Researcher: The target is a DNA polymerase III alpha subunit finger domain-containing protein from Prevotellaceae.

Target sequence: MNRMTENKAEQMLAFFADKINLDNLPLDDQPTYDLFQRADTDGIFIMESDWDKYDLLQIKPKNFDELTATIAMSHGLAINPYIYTYIKIKKIKPFTYPRFTEIPKIKEILGDTHGMLLWKEQKEEILDYIASLSDEEKENYNMAIKIVLQEIELRSKSLSNRKFFRNRALLCYKLAYIKAHMPEDFENWRTNSLSATA

Starting nanobody, numbered sequentially along the chain: QVKLQQSGGGLVQPGGSLRLSCAASESDFESIHKGWYRQAPGNQRELVATIDEDGLTAYADSVKGRFTISRDNAKNTVYLQMNNLEPGDTAVYYCNLIEEDPFFDPNFYWGQGTQVTVSS

Here is the predicted structure of the unmutated complex.
Amino acid sequence: MNRMTENKAEQMLAFFADKINLDNLPLDDQPTYDLFQRADTDGIFIMESDWDKYDLLQIKPKNFDELTATIAMSHGLAINPYIYTYIKIKKIKPFTYPRFTEIPKIKEILGDTHGMLLWKEQKEEILDYIASLSDEEKENYNMAIKIVLQEIELRSKSLSNRKFFRNRALLCYKLAYIKAHMPEDFENWRTNSLSATA
Amino acid sequence: QVKLQQSGGGLVQPGGSLRLSCAASESDFESIHKGWYRQAPGNQRELVATIDEDGLTAYADSVKGRFTISRDNAKNTVYLQMNNLEPGDTAVYYCNLIEEDPFFDPNFYWGQGTQVTVSS
Repeated sequence: MNRMTENKAEQMLAFFADKINLDNLPLDDQPTYDLFQRADTDGIFIMESDWDKYDLLQIKPKNFDELTATIAMSHGLAINPYIYTYIKIKKIKPFTYPRFTEIPKIKEILGDTHGMLLWKEQKEEILDYIASLSDEEKENYNMAIKIVLQEIELRSKSLSNRKFFRNRALLCYKLAYIKAHMPEDFENWRTNSLSATA
Repeated sequence: QVKLQQSGGGLVQPGGSLRLSCAASESDFESIHKGWYRQAPGNQRELVATIDEDGLTAYADSVKGRFTISRDNAKNTVYLQMNNLEPGDTAVYYCNLIEEDPFFDPNFYWGQGTQVTVSS
């Protein structure tokens, strides 16, 4: 039961590059997201554990931003309590949850995570935006700024690097694309390469 | 106020078995997730097993095949059957029940912890 390593994942991508243009994959391929939503992820780098599959079945990511968030919440540490809040927010419209900000620019910054603060980049953009506000604007948004700053304080040590996780999500997406569209070739390569190499 | 009561820990020989129980104080309480965590000295608390409201389970690699999570939703109780115990399973075990809230973050309830010791 060998897990896919990053090196093996890159070798698989190189092997399939003659068959699929992996450099220009559309990131909206529905069969690929169907694969993640049913947790058919054996052979998909960093998405093979029971925890990963459990989270995929709960979240059912439908686009690349959601896939990236899923990987970041699942792979970073032990159980991330924010995954349960993320699942709820996907079922209801973003920003109807009472603790989220009403500030339009901050809603925009948190848009790819449905209003949740997940990325270090989001924290930096929010802090820069707040610093750019006049005293009058800060007074107008007083309570919303207070709530956002409390969330930043709570989350700062847990925030993930968005660029890092988008790169990992792209690797996972390409592997899943191959599996979704060429499942026999995918499985043949995986069983021959993973069991043959130590 | 929901309180969780754990039972079933103790001292056991390698290869032995234990069954942990964790029950909520209120029978009308219904959780969306139930889980078991463990924490050995010097380590972070780690998730061992979880079960959702539909009965879907997941396990840490280190316990898969040896531990079985189960639940009794009518009693708001979660169980952990631990077979073929090893010294590396020695830890304080905590149950966790998660209650969905329609407008706020889910409510997390933790048991008091129970010691499991597998003597070498």

Modeller: Every structure and binding change here is computed by a prediction model, and none is measured.

Researcher: What does E100V+F103Y do in the nanobody's CDR3?

Modeller: The modelled interface improves, making this the template. Glu100 lay against target Lys88, while Val100 reaches Tyr84 too, so a compact nonpolar group may suit that helix surface. Tyr103 rests on target Pro98, as phenylalanine did. The pose shifts, with binder His33 leaving target Tyr54 and binder Glu53 gaining a salt bridge to Lys91. Neither edit can take sole credit.

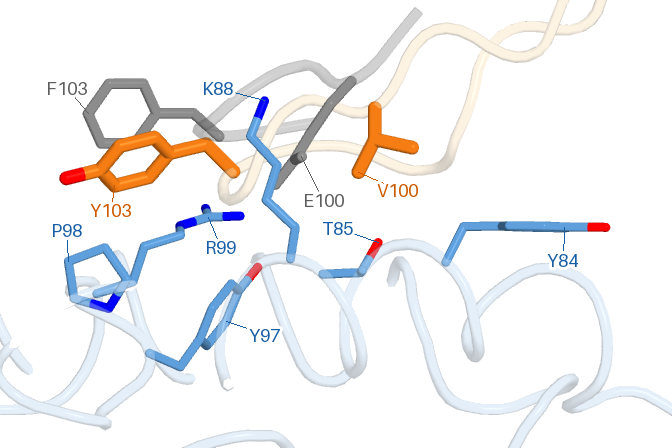
E100V+F103Y near target Tyr84, Lys88 and Pro98, with the old binder laid onto the new pose, old side chains gray, new ones orange and target residues blue. Throughout, dashed lines are the polar contacts of just the one model drawn; the text follows the consensus of the predictions, so the two can differ.

Researcher: And A58Q+I98R, in CDR2 and CDR3?

Modeller: It ranks far lower, and the model cannot place the nanobody reliably. Ala58 sat against target Trp51 and Tyr54, and Ile98 against Tyr84. Both edits put longer, polar groups on aromatic surfaces, so either could be responsible.

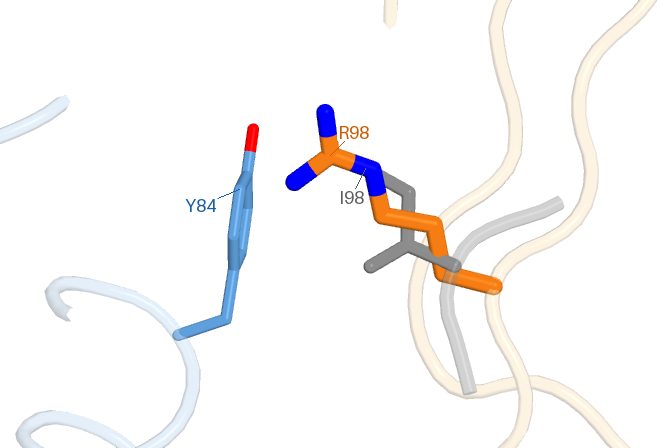
I98R beside target Tyr84, with the variant laid onto the template's pose.

Researcher: How about I98L+V100I, both in CDR3?

Modeller: That pair comes out behind in the prediction. Both residues still meet target Tyr84, and Ile100 keeps Lys88. Binder Tyr103 loses target Pro98, though His33 and Phe104 gain contacts. Side-chain shape may matter, but the contacts don't clearly explain the drop.

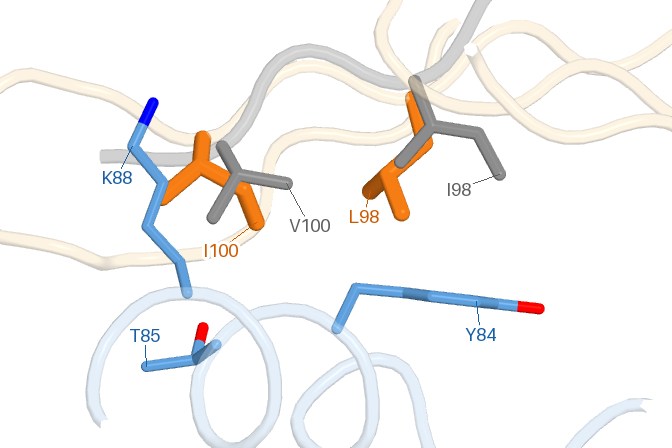
I98L+V100I with target Tyr84, Thr85 and Lys88.

Researcher: What happens with A58M alone?

Modeller: It is predicted to impair binding severely, leaving no dependable pose. Methionine is nonpolar like alanine but much longer, and this template apparently fails to accommodate it beside target Trp51 and Tyr54.

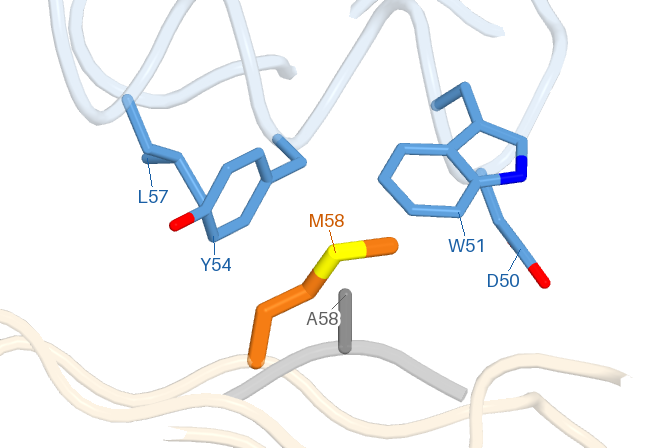
A58M among target Asp50, Trp51, Tyr54 and Leu57.

Researcher: What about I51F+F104I, in CDR2 and CDR3?

Modeller: The modelled interface deteriorates sharply, and the placement becomes uncertain. Ile51 only grazed target Tyr54, and Phe104 had no consistent partner in this template, so lost contacts explain little. The loops' own packing could be disturbed.

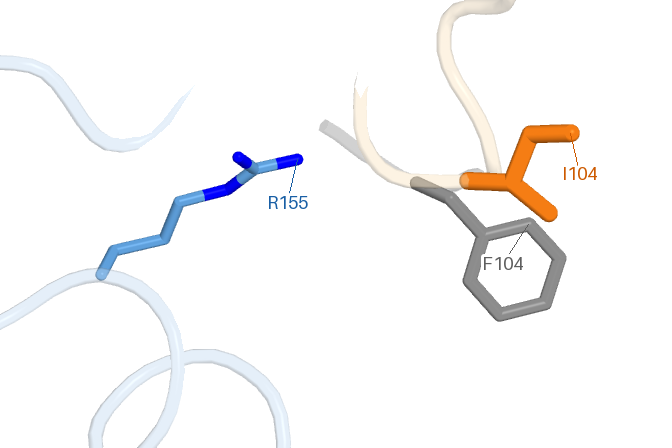
F104I and target Arg155, with the variant laid onto the template's pose.

Researcher: How does D52E+Y59N fare in CDR2?

Modeller: It scores far below the template, with no trustworthy pose. Asp52 lay against target Gln58, and glutamate extends the same charge farther out. Tyr59 only brushed target Asp50 and Trp51, though its ring may support the nanobody's fold. The two effects can't be separated.

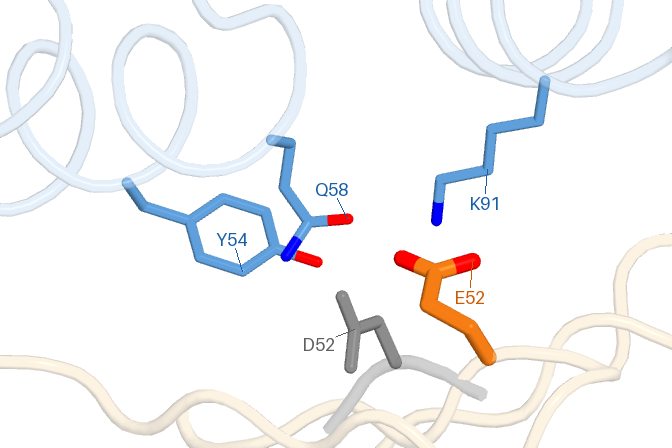
D52E near target Tyr54, Gln58 and Lys91.

Researcher: And I98F+F108Y in CDR3?

Modeller: This ranks much lower, and the model finds no convincing arrangement. Ile98 contacted target Tyr84, and Phe108 contacted Pro81. Enlarging both may crowd those neighbouring spots on the helix.

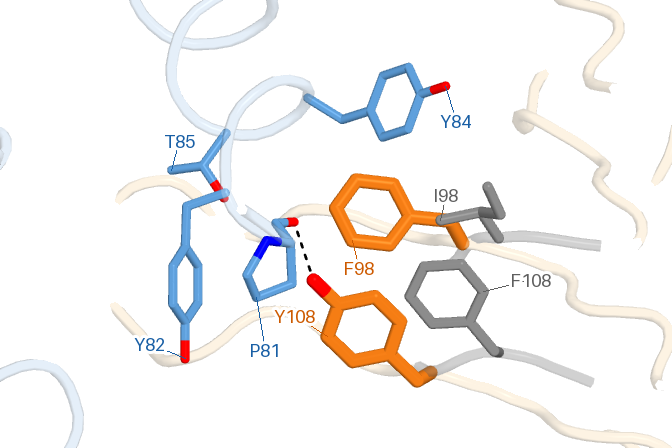
I98F+F108Y with target Pro81, Tyr82, Tyr84 and Thr85.

Researcher: What does the step I32M+F108Q bring?

Modeller: It comes out ahead in the prediction and becomes the template. Position 32, in CDR1, has no lasting target contact before or after. Gln108 takes over the phenylalanine's contact with target Pro81, so a ring seems unnecessary there. Binder Ile98 now reaches Pro81 too, while His33 and the Asp52 backbone hydrogen-bond to target Tyr54. Either edit might have allowed this settling.

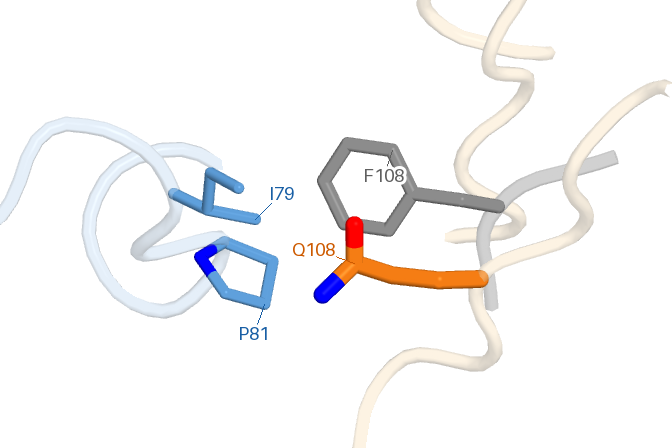
F108Q beside target Ile79 and Pro81.

Researcher: What about D52N by itself?

Modeller: The prediction ranks it higher, so it is carried forward. Asp52 touched target Gln58 and made a backbone hydrogen bond with Tyr54. Asn52 keeps the Gln58 contact and hydrogen-bonds to that residue instead. A neutral amide of similar size can both donate and accept hydrogen bonds, which plausibly suits a glutamine partner. The gain comes despite binder Gln108 slipping off target Pro81.

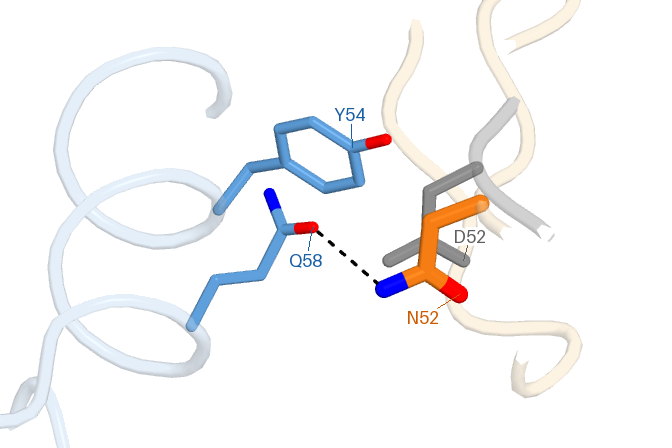
D52N with target Tyr54 and Gln58.

Researcher: Does Y103W+P106T in CDR3 change things?

Modeller: It scores level with the template, which stays. Tyr103 touched target Phe95 and Pro98 and made a backbone hydrogen bond with Arg99, whereas tryptophan keeps only Pro98. Thr106 retains target Pro81 but loses the proline's contact with Tyr82. New contacts from binder Phe104 to target Thr85, Lys88 and Ile89 may compensate.

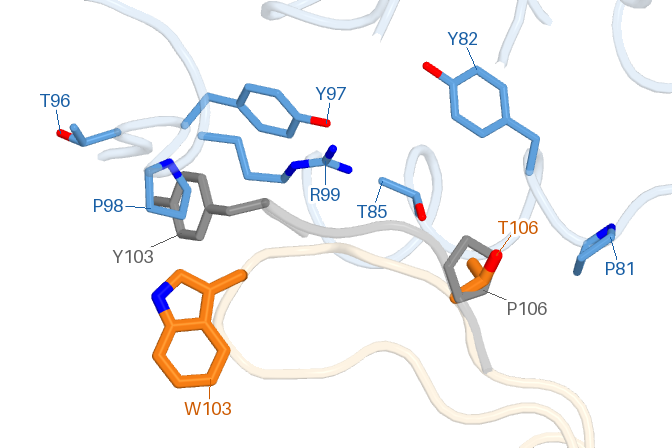
Y103W+P106T near target Pro81, Tyr82, Tyr97, Pro98 and Arg99.

Researcher: And H33A+P102E, in CDR1 and CDR3?

Modeller: This is predicted to improve binding and becomes the template. Ala33 still touches target Tyr84, with less bulk than histidine. Pro102 lay on target Lys88 and Ile92, but Glu102 has no regular partner, so no new salt bridge accounts for the result. Binder Phe104 settles against Lys88 and Ile89 and gains a backbone hydrogen bond to Thr85, while a few contacts vanish, including binder Asp54's salt bridge with target Lys91. Phe104 made the same gains in the previous step without a net benefit, so they are probably only part of the reason.

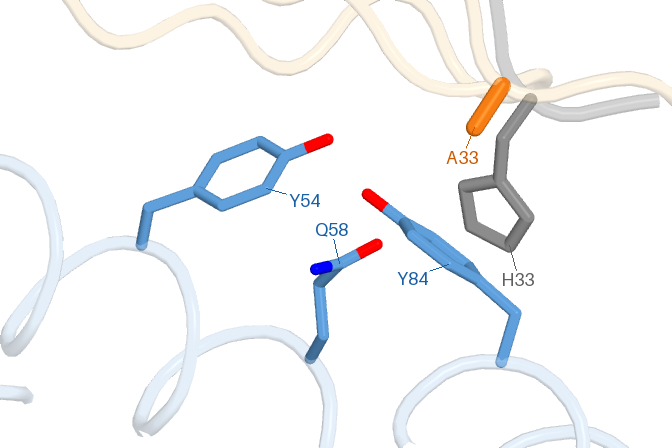
H33A with target Tyr54, Gln58 and Tyr84.

Researcher: What comes of V100I+D105E in CDR3?

Modeller: The ranking hardly moves, and the template is kept. Ile100 holds target Tyr84 and Lys88 but loses valine's Thr85 contact and backbone hydrogen bond to Lys88. Asp105 only skimmed target Thr85 and Tyr97. The longer Glu105 hydrogen-bonds to Tyr82 but approaches the like charge of target Glu151, so gains and costs may cancel.

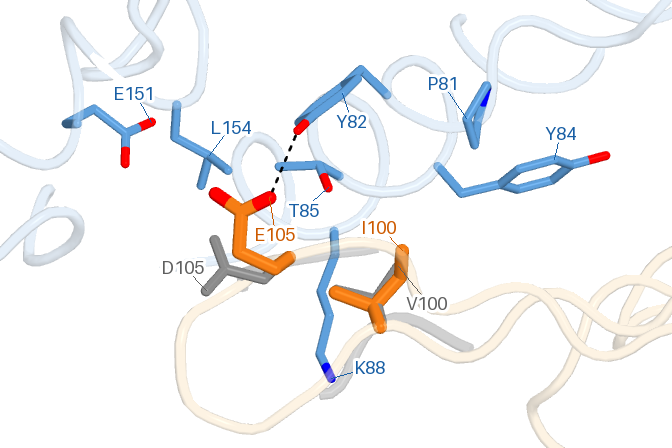
V100I+D105E near target Tyr82, Tyr84, Thr85, Lys88 and Glu151.

Researcher: And T57V in CDR2?

Modeller: The modelled interface is essentially unchanged, so Thr57 stays. Both side chains make only glancing contact with target Tyr54, and exchanging a hydroxyl for a methyl seems to matter little there.

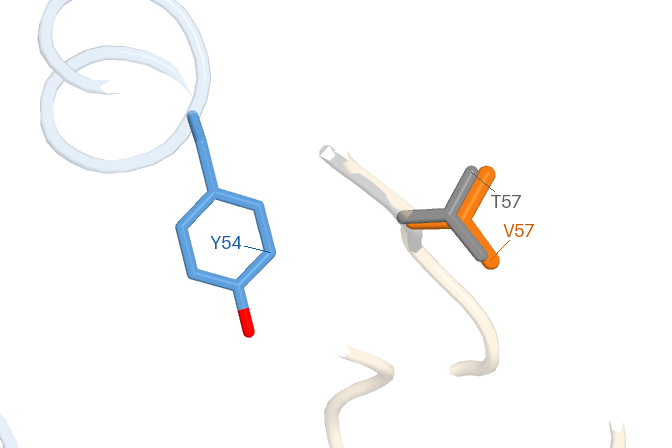
T57V beside target Tyr54.

Researcher: How does A58P do?

Modeller: It scores below the template. Proline touches target Asp50, Trp51 and Tyr54 just as alanine does, and binder Gln44 gains target Leu77, so the contacts don't explain the loss. Proline restricts the backbone and removes its amide hydrogen, which may suit this strand poorly.

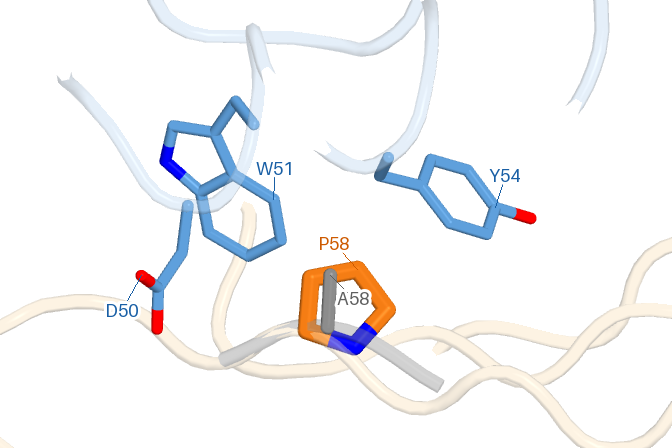
A58P against target Asp50, Trp51 and Tyr54.

Researcher: What about A33L+D105G?

Modeller: The modelled interface deteriorates. Leu33 adds target Ile79 to alanine's Tyr84 contact, and Gly105 stays as peripheral as aspartate. Some polar contacts appear, but binder Val100 loses its backbone hydrogen bond to target Lys88, Phe104 leaves Ile89, and Ala58 leaves Asp50. Leucine's bulk may nudge the nanobody aside, or glycine may loosen CDR3.

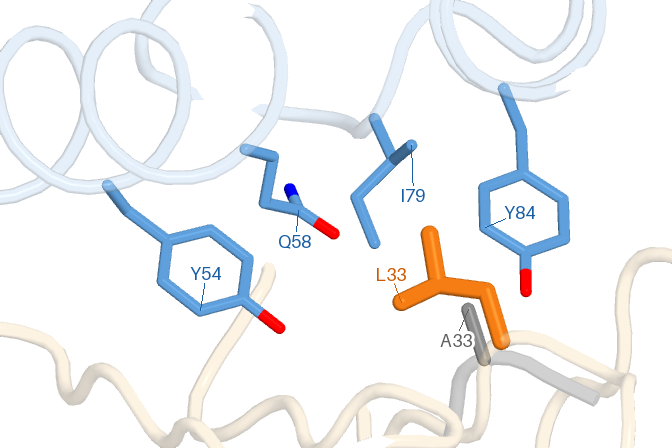
A33L among target Tyr54, Gln58, Ile79 and Tyr84.

Researcher: And K34L+A58L, in CDR1 and CDR2?

Modeller: The prediction is about even, so the template stands. Neither residue at 34 engages the target consistently. Leu58 keeps alanine's contacts with target Asp50, Trp51 and Tyr54, so a larger group can fit in this setting. However, framework Asp61 loses its salt bridge to target Arg3 and ends up near the negative Asp50.

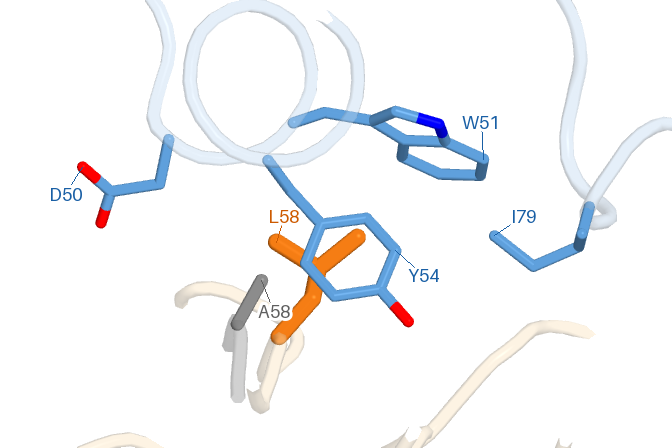
A58L with target Asp50, Trp51, Tyr54 and Ile79.

Researcher: What does N52S+A58M do in CDR2?

Modeller: It ranks lower than the template. The shorter Ser52 gives up asparagine's hydrogen bond to target Gln58 and scarcely reaches it or Tyr54. Met58 keeps target Trp51 and Tyr54 but loses Asp50, and binder Asp61 again trades Arg3 for proximity to Asp50. Either edit could contribute. Methionine does yield a pose this time, suggesting that tolerance at 58 depends on the rest of the binder.

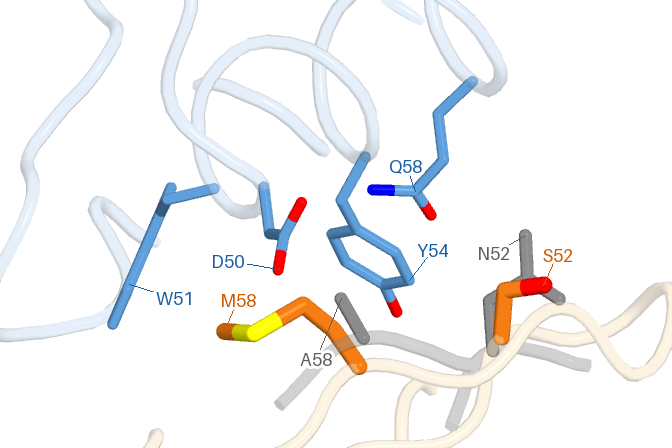
N52S+A58M with target Asp50, Trp51, Tyr54 and Gln58.

Researcher: Which design is best overall?

Modeller: The template carrying I32M+H33A+D52N+E100V+P102E+F103Y+F108Q. It ranks far above the starting nanobody, and its predicted interface is confident.

Final sequence: QVKLQQSGGGLVQPGGSLRLSCAASESDFESMAKGWYRQAPGNQRELVATINEDGLTAYADSVKGRFTISRDNAKNTVYLQMNNLEPGDTAVYYCNLIEVDEYFDPNQYWGQGTQVTVSS

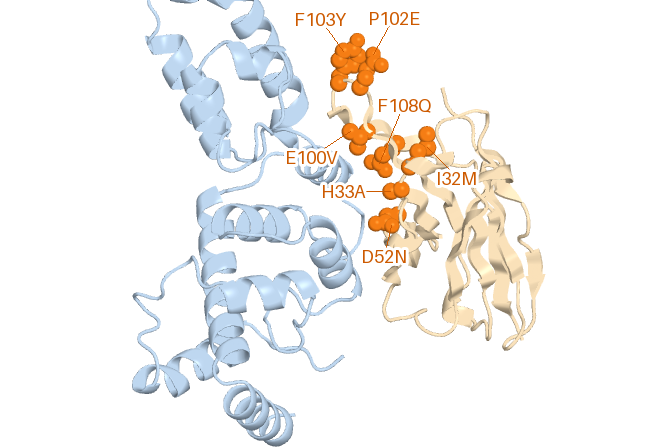
The whole final complex, with the target pale blue, the binder pale orange and side chains that differ from the start as orange spheres.

Researcher: So what does this target want from a binder?

Modeller: The predictions favor covering two aromatic patches. At target Trp51 and Tyr54, the binder packs with Leu47, Thr50, Leu56 and Ala58. Alanine is the safest choice at 58, since no variant replacing it comes out ahead. Polar partners surround this patch: the neutral amide of Asn52 for target Gln58, the only gain traced to a single edit, and framework Asp61 and Lys64 for salt bridges to Arg3 and Asp50.

On the target helix running from Pro81 to Ile89, the favored design uses compact nonpolar residues: Ala33, Ile98, Val100 and Pro106, with Gln108 also touching Pro81. Binder Phe104 lays its ring against target Lys88, Ile89, Ile92 and Tyr97, while Tyr103 also meets Tyr97. Backbone hydrogen bonds to target Thr85, Lys88 and Tyr97 hold CDR3 in place.

The predictions argue against proline or methionine at 58. They also suggest caution with bulky or charged groups at 98, extra bulk at 33, and a longer or shorter side chain at 52, although those warnings all come from paired edits.